Antibody variants against bat RPAP2

The target is the bat (Microchiroptera) homolog of RPAP2, the RNA polymerase II subunit B1 CTD phosphatase, possibly only part of the full protein.

Target sequence: MAESARLPSTRQKSRDSRASRKAAGTKQTSTLKQEDASKRKAELEEIVRRKIKFERKALHIVEQLLEENITEEFLKECGKFITPAHYSDVVDERSIIKLCGYPLCHNKLGIVPKQKYKISTKTNKVYDITERKCFCSNFCYKASKFFEAQIPKSPVWVREEERHPDFQLLQEGQRYG

Starting antibody Fv, heavy and light variable domains: VH: QVQLQQSGAELVRPGTSVKISCKASGYTFIRRFIGWVKQRPGHGLEWIGDISLRRGLINYNEKFKGKATLTADTSSSTAYMQLSSLTSEDSAVYFCATEYQWKLYWGQGTTLTVSS VL: DIQMTQSSSSFSVSLGDRTTITCKASEDIDNLLAWFQQKPGNAPRLLISGASKLETGVPSRFSGSGSGKDYTLSITSLQTEDVATYYCQQSYLGIITFGGGTKLEIK

Predicted structure:
């Protein structure tokens, strides 16, 4: 089936298996090693299946955050299950469909520049507008970066036992810290 | 306001196949998954599987692998579930459902009767 | 897969009384739990999402609580229209799974 073929299991041979039963003959010792290897394979396969489930959930969340009318509560809860890379994908995908990159924003984008850099004739400087061009306003850009900075960088499948961040959302008119 | 409209009731013979449709209306259909649920009389709700319409990713309940096949046509905003090798145990009401911000929204149900 | 258990398959309860329906998950589901009401011939109706959030249009006599693995639906001042089967549902991880349902009857 396609479920668990995506990632090869990391195999670790362990000498910790309980082979302390010295009465076991050569055949029994060989049988115990085979049983231990089968147990480790099953354990590794379960870990891989669970990792794939979390990866699938994160991808599903990326799709859901392309919707209009995202609530603050939903966005904060999504942060528990995604990485900054997933969030960056949300911003990019929203800009492709002409929505402001910040999920809480309802505004449509106008013409989105294709170039990564912009030269200001006022300051005679080159600006990287790759991320800013995905937003309808400076506020939405700042609010999006503020949320993104709070997202843990750890893999999503290791967070089951971690304390989740208390996500804060930047409000319009709020001073930055 | 997502609406899921399912195809009508089906009366079929054992050993045949049937294909049930679920048409979504409302914005952003392509960005959702469509799941399928079986309910037999006197039994609870069983998730059959779901399909992500944009990515075509399918997740089956192991109990239904080989029985159900999920497909979708994003251009018509329609998901399909095919049930094969039908038996009387497949007689049930089948629902499609979609998730929006972790809330399930349900179709009206499709009654399947498998009768010799 | 995450298994959802509703320990009681049915209750008989008097009108006006308070009742509770319990649901236990096989693992911590981080409050990603919903409660549905279903009457014969109808699709399930969402009552509670996020373990405790009352859905719009649902009477305030319904409430949800719990965390981790253990969740509760409470109905105060039971009404005749509350005769239904109630399901819990998790959406934390893997396929969506439901409790076995609890049928509520009025004496």
């Amino acid at each position: 089936m396609a479920e668990s073929a995506r990632l090869p299991s990391t195999r670790q041979k362990s000498r910790d298996s309980r082979a302390s039963r010295k009465a076991a003959g050569t055949k029994q010792t060989s049988t115990l090693k085979q049983e231990d290897a089968s147990k480790r394979k099953a354990e590794l396969e379960e870990i891989v299946r669970r990792k794939i489930k979390f990866e699938r959930k994160a991808l599903h969340i990326v799709e859901q955050l392309l919707e209009e009318n995202i609530t603050e509560e939903f966005l904060k809860e999504c942060g528990k299950f995604i990485t900054p890379a997933h969030y960056s994908d949300v911003v990019d995908e929203r800009s492709i469909i002409k929505l402001c990159g910040y999920p809480l924003c309802h505004n449509k984008l106008g013409i989105v520049p294709k170039q990564k850099y912009k030269i200001s004739t006022k300051t005679n400087k080159v600006y990287d507008i790759t991320e800013r061009k995905c937003f309808c306003s400076n506020f939405c850009y700042k609010a999006s970066k503020f949320f993104e900075a709070q997202i843990p960088k750890s893999p999503v499948w290791v967070r089951e036992e971690e304390r989740h961040p208390d996500f804060q959302l930047l409000q319009e008119g709020q001073r930055y810290g | 306001q997502v609406q899921l409209q399912q195809s009508g009731a089906e009366l079929v013979r054992p050993g045949t196949s049937v294909k049930i449709s679920c048409k979504a209306s409302g914005y952003t259909f392509i960005r959702r998954f469509i799941g399928w649920v079986k309910q037999r009389p006197g039994h609870g709700l069983e998730w059959i599987g779901d399909i992500s319409l944009r990515r075509g990713l399918i997740n089956y309940n192991e109990k239904f692998k080989g029985k159900a096949t999920l497909t979708a046509d994003t251009s018509s905003s329609t998901a399909y579930m095919q049930l094969s090798s039908l038996t009387s145990e497949d007689s049930a009401v089948y629902f499609c459902a979609t998730e929006y911000q972790w809330k399930l929204y349900w179709g009206q149900g499709t009654t399947l009767t498998v009768s010799s | 897969d995450i298994q959802m258990t509703q320990s009681s398959s049915s209750f008989s309860v008097s009108l006006g009384d308070r009742t509770t329906i319990t649901c236990k998950a096989s693992e911590d589901i981080d409050n990603l739990l919903a409660w549905f009401q279903q009457k014969p011939g109808n699709a399930p109706r969402l009552l509670i999402s996020g373990a405790s959030k009352l859905e719009t249009g649902v009477p305030s006599r319904f409430s949800g609580s719990g965390s981790g693995k253990d969740y509760t639906l409470s109905i105060t001042s039971l009404q005749t229209e509350d005769v239904a089967t109630y399901y819990c549902q998790q959406s934390y991880l893997g396929i969506i799974t439901f409790g076995g349902g609890t049928k509520l009857e009025i004496k």

Numbering runs sequentially along each chain. Antibody residues are marked heavy or light, and all others belong to the target. The site is mostly helical, with a basic stretch (R50, K53, R56, K57), nonpolar side chains (F54, I61, F74, F81), and an acidic region (E63, E93) near the loop from E67 to T71. All structures and binding effects here are computed and would need experiments to confirm them. Each variant is built on, and compared with, the best design so far, called the reference.

Heavy R54Y+R55M+Y100R is predicted to weaken binding greatly. In the reference, both CDR-H2 arginines form salt bridges with E63, heavy R54 also pairs with E93, and heavy Y100 lies against E67. The variant has no reliable pose. Removing both charges from an acidic patch may hurt, but the swaps cannot be separated.

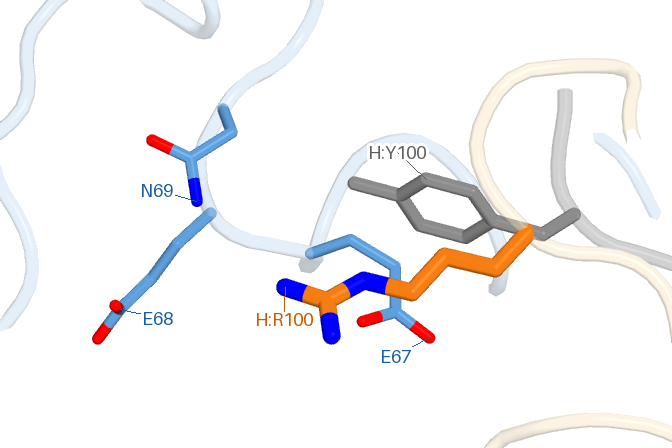
Heavy Y100R overlaid on the reference pose near E67, E68 and N69, with the old side chain gray, the new one orange and target residues blue. In every panel, a dashed line is a polar contact in that particular model; the text follows the consensus of the predictions, so the two can differ.

Heavy F33G ranks far lower. This CDR-H1 phenylalanine rests against H60, and without it the model cannot settle on a complex. Glycine probably leaves a gap and loosens the backbone.

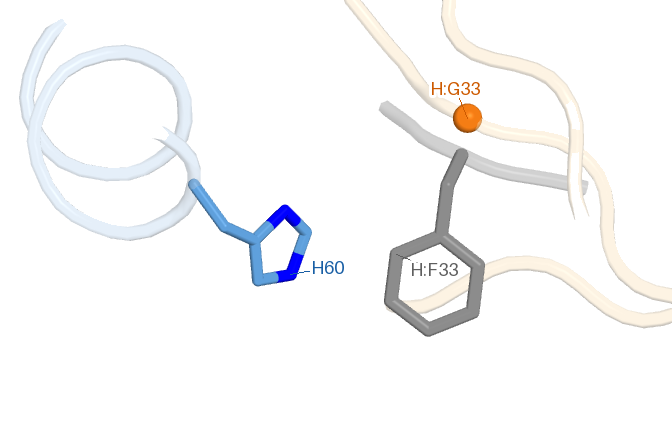
Heavy F33G beside H60, overlaid on the reference pose.

For heavy W102K + light K53H+G94K, the predicted effect is strongly negative. Heavy W102 in CDR-H3 covers I61, F74, E77 and F81, light K53 pairs with E73, and light G94 grazes the target's K53. The new placement is uncertain. Lysine seems a poor substitute for a large ring on a mostly nonpolar surface, though any of the swaps could contribute.

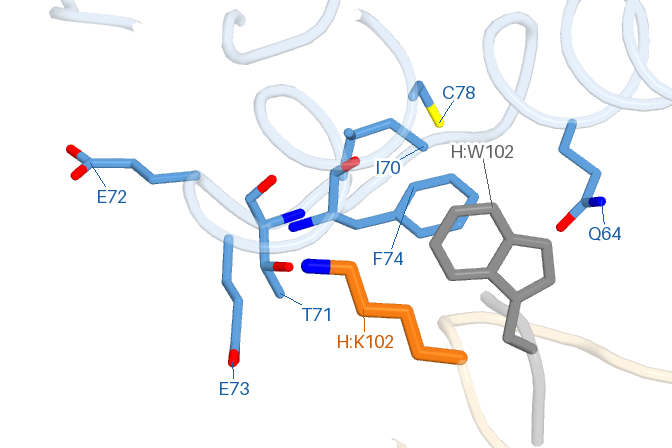
Heavy W102K overlaid on the reference pose, with target residues including I70, F74 and C78.

Heavy Y100V alone is predicted to weaken binding sharply. The CDR-H3 tyrosine contacts E67 and hydrogen-bonds to the E68 backbone. Valine yields no dependable pose. It cannot make that bond, and its branching next to the backbone may also disturb the loop.

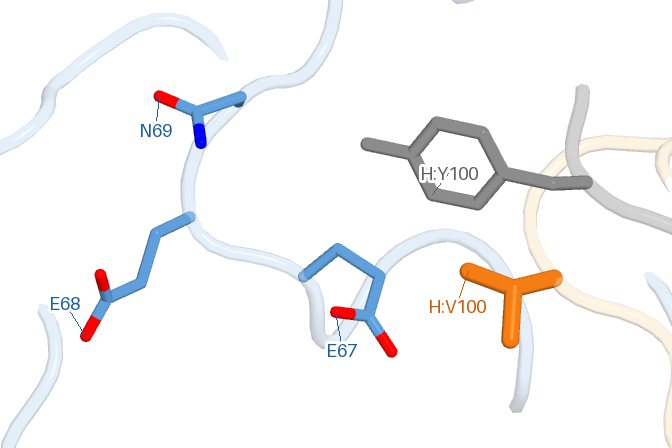
Heavy Y100V near E67, E68 and N69.

Heavy T28I + light E27M+Y92I ranks well below the reference. Heavy T28 has no lasting contact, but light E27 pairs with R50, and light Y92 in CDR-L3 lies against F54 and F81. The variant's contacts are unresolved. Losing that aromatic packing is a plausible cause, although it is not isolated.

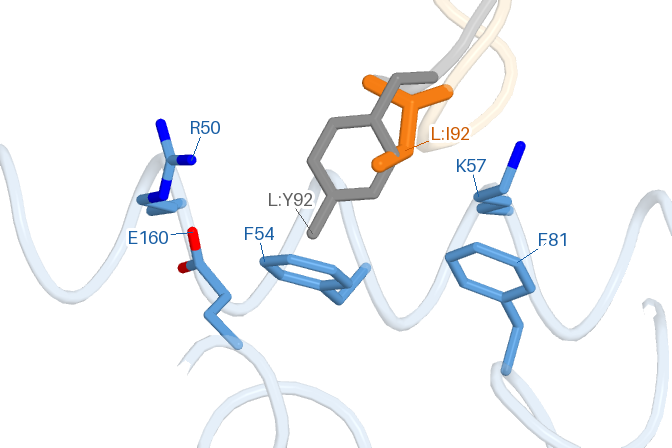
Light Y92I overlaid on the reference pose near F54, K57 and F81.

Heavy Q101Y has a large negative predicted effect. The CDR-H3 glutamine hydrogen-bonds to T71 and the N69 backbone, touches F74, and binds Q64 through its own backbone. No convincing pose emerges with tyrosine, whose rigid ring probably cannot reproduce the amide's bonding geometry.

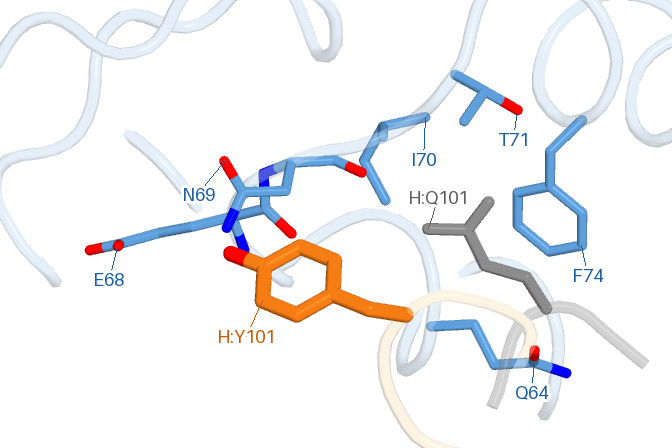
Heavy Q101Y overlaid on the reference pose near Q64, N69, T71 and F74.

Light L93F ranks much lower. The CDR-L3 leucine fits against R50, K53 and F54, while the variant cannot be placed reliably. Both side chains are nonpolar, so size or shape is the likely problem.

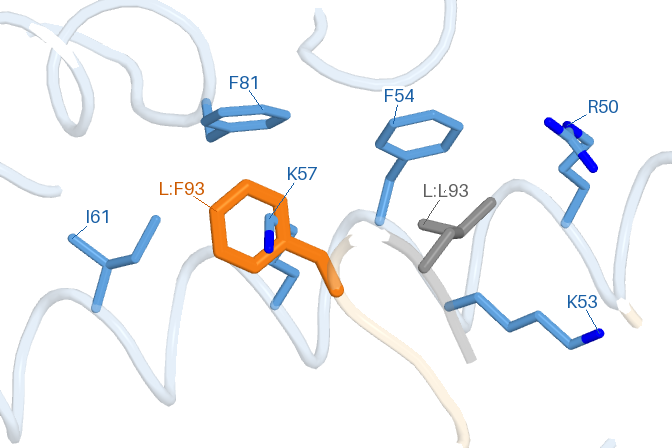
Light L93F overlaid on the reference pose near R50, K53 and F54.

Heavy T28N+F33Y+R55N is predicted to weaken binding substantially. Heavy T28 makes no steady contact, but the other swaps add a hydroxyl to the ring against H60 and remove a salt bridge to E63. Either could matter, and no trustworthy pose is available to decide.

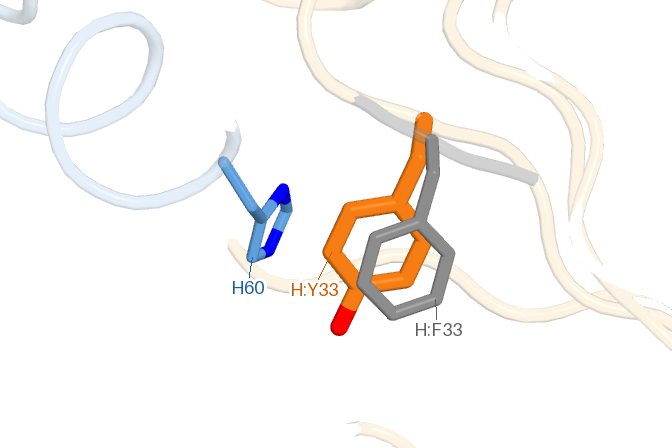
Heavy F33Y beside H60, overlaid on the reference pose.

Heavy Y27S is predicted to strengthen binding. Neither side chain at this CDR-H1 position holds a contact with the target, and heavy W102 actually loses its packing against E77 and F81. The contacts do not explain the gain, which might come from a change in loop shape. This variant becomes the reference.

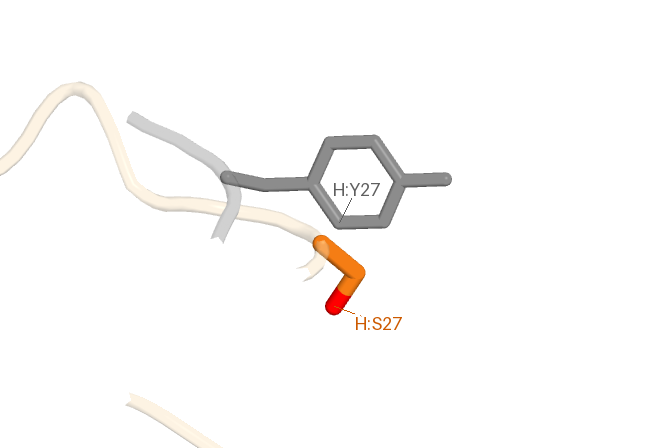
Heavy Y27S, with the previous binder overlaid on the new pose and no target residue close enough to draw.

With light G94K, the predicted effect is strongly negative. The CDR-L3 glycine only brushes the target's K53, and lysine leaves the complex poorly defined. Added bulk, positive charge beside a basic helix, or lost backbone freedom could be responsible. This swap may also have contributed to the earlier drop with heavy W102K.

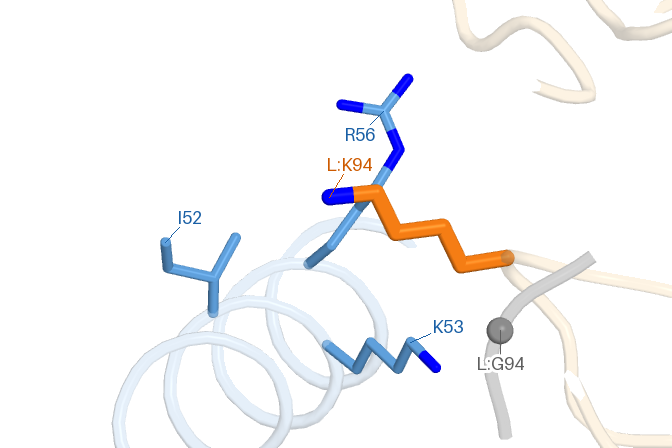
Light G94K overlaid on the reference pose near the target's I52, K53 and R56.

Heavy R54Y+Y100L + light S91Y ranks higher. In the reference, heavy R54 touches L66 and forms a salt bridge with E93. Tyrosine lies against both E63 and L66 and hydrogen-bonds to E93, so it appears to suit this partly acidic, partly nonpolar spot. Heavy L100 gives up the tyrosine's bonds to the E68 and N69 backbone and only skims Q64 and E67. Light Y91 keeps the serine's backbone bond to K57. Elsewhere, heavy S52 gains a hydrogen bond to E63, heavy E99 packs against H60, and heavy Q101 against I70.

No single swap can take the credit. Still, heavy R54Y is evidently tolerated here, where heavy R55 remains, and heavy Y100 is replaceable in this setting. All three swaps join heavy Y27S in the new reference.

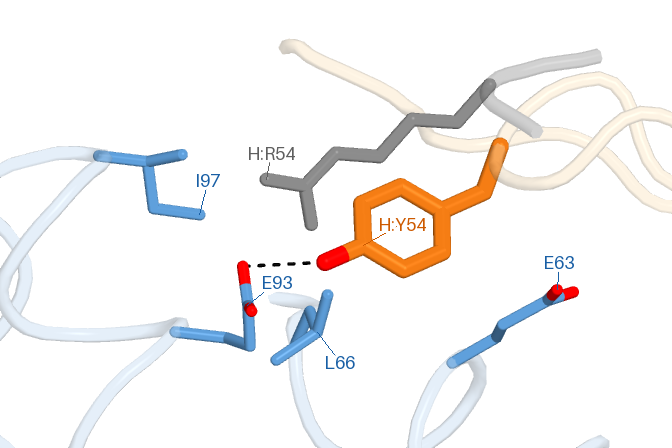
Heavy R54Y with E63, L66, E93 and I97.

Heavy T28A+E99P + light Y92F is predicted to weaken binding. Heavy A28 just reaches E67. Proline in CDR-H3 loses the glutamate's hydrogen bond and packing with H60, along with its backbone bond to Q64. Light F92 still meets F54 and F81 but lacks the hydroxyl that bonds to E160, and heavy W102 slips off F81. The lost polar contacts probably contribute, in unknown shares.

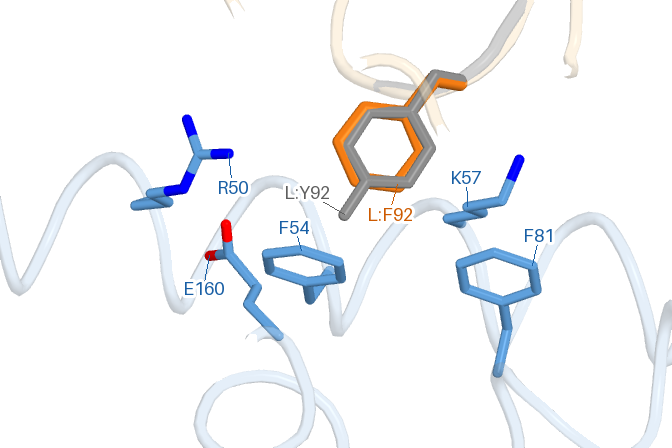
Light Y92F with R50, F54, K57, F81 and E160.

Light Y92Q+L93P+G94R ranks far lower. The stretch that covers R50, K53, F54 and F81 loses its ring and its leucine, while gaining a rigid proline and a positive charge. No credible pose remains, and both packing and loop shape may suffer.

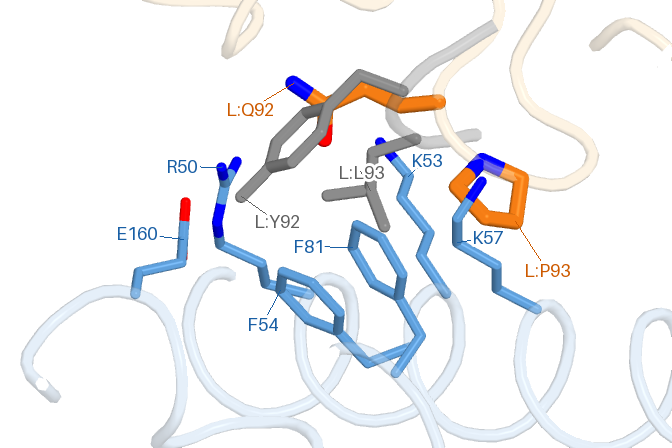
Light Y92Q+L93P overlaid on the reference pose near K53, F54, K57 and F81.

For heavy S52K + light L32M+G94R, the predicted effect is strongly negative. Heavy K52 trades the serine's bond to E63 for a bond to H60 and packing on both residues. Light R94 also reaches H60, while light M32 keeps the leucine's contact with F81. Meanwhile heavy Y54 leaves E63, heavy E99 stops packing against H60, and heavy N59 loses its bond to R56. The long newcomers may crowd H60 and displace better contacts.

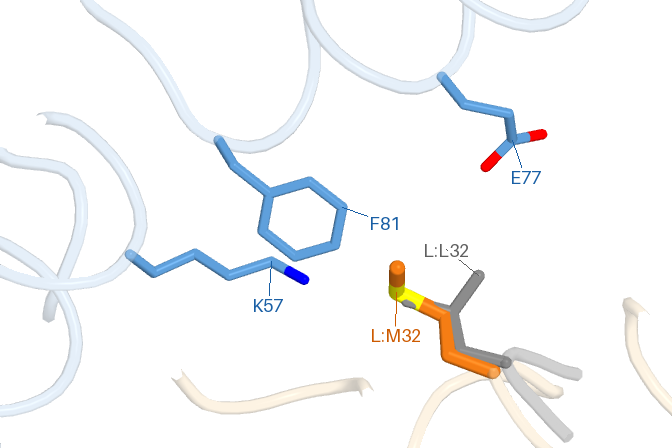
Light L32M with K57, E77 and F81.

Heavy R31Y ranks about level with the reference. The CDR-H1 arginine now only grazes L66 and I97. Tyrosine packs against I97, while the CDR-H3 bonds to Q64 rearrange. This position seems tolerant, and the swap is not kept.

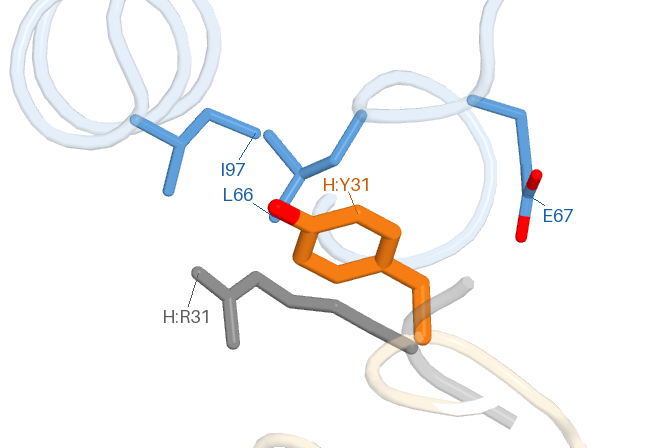
Heavy R31Y with L66, E67 and I97.

Light E27D leaves predicted binding essentially unchanged. The shorter CDR-L1 side chain loses the salt bridge to R50 but is no longer close to the like-charged E160. The effects may cancel, or both may be minor. The reference keeps glutamate.

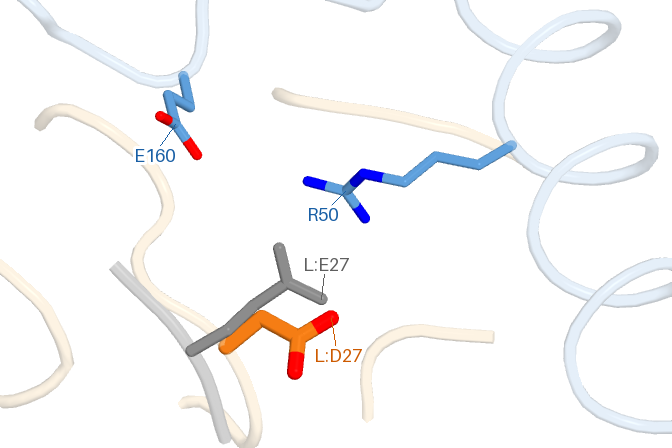
Light E27D with R50 and E160.

Heavy Q101H is predicted to weaken binding. Histidine keeps the bond to the N69 backbone and the packing on I70 and F74, but the glutamine's bonds to T71 and the backbone bond to Q64 disappear. As with tyrosine, a ring seems unable to match the flexible amide.

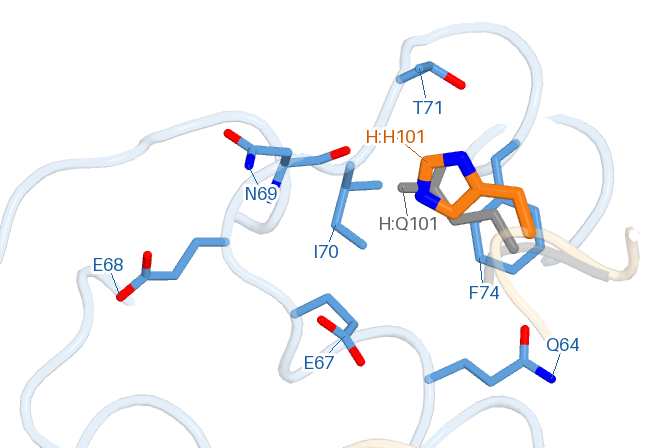
Heavy Q101H with Q64, N69, I70, T71 and F74.

The best design overall is heavy Y27S+R54Y+Y100L + light S91Y. It ranks far above the start and has a confidently modelled interface.

Final sequence: VH: QVQLQQSGAELVRPGTSVKISCKASGSTFIRRFIGWVKQRPGHGLEWIGDISLYRGLINYNEKFKGKATLTADTSSSTAYMQLSSLTSEDSAVYFCATELQWKLYWGQGTTLTVSS VL: DIQMTQSSSSFSVSLGDRTTITCKASEDIDNLLAWFQQKPGNAPRLLISGASKLETGVPSRFSGSGSGKDYTLSITSLQTEDVATYYCQQYYLGIITFGGGTKLEIK

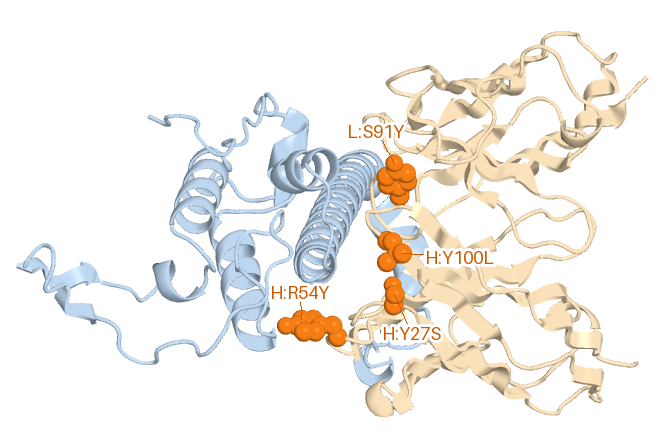
The final complex, with the target pale blue, the antibody pale orange and side chains that differ from the start as orange spheres.

For this target, the predictions favor close packing supported by well-placed hydrogen bonds. Single swaps give the clearest support for phenylalanine at heavy 33 against H60, glutamine at heavy 101 against N69 to T71, leucine at light 93 against R50, K53 and F54, and glycine at light 94. Serine is preferred to tyrosine at heavy 27, away from the interface.

Contacts and combined swaps also point to large aromatics at heavy 102 and light 92 over the nonpolar surface around F81, and glutamate at heavy 99 for H60. The region around E63 and E93 is served by a small hydroxyl at heavy 52, tyrosine at heavy 54 and arginine at heavy 55. Leucine at heavy 100 and tyrosine at light 91 are supported only together with heavy Y54. Heavy 31 and light 27 allow some variation.

The predictions argue against rings at heavy 101, valine at heavy 100, phenylalanine at light 93, stripping the ring from heavy 33, and long basic side chains at light 94 or crowded around H60.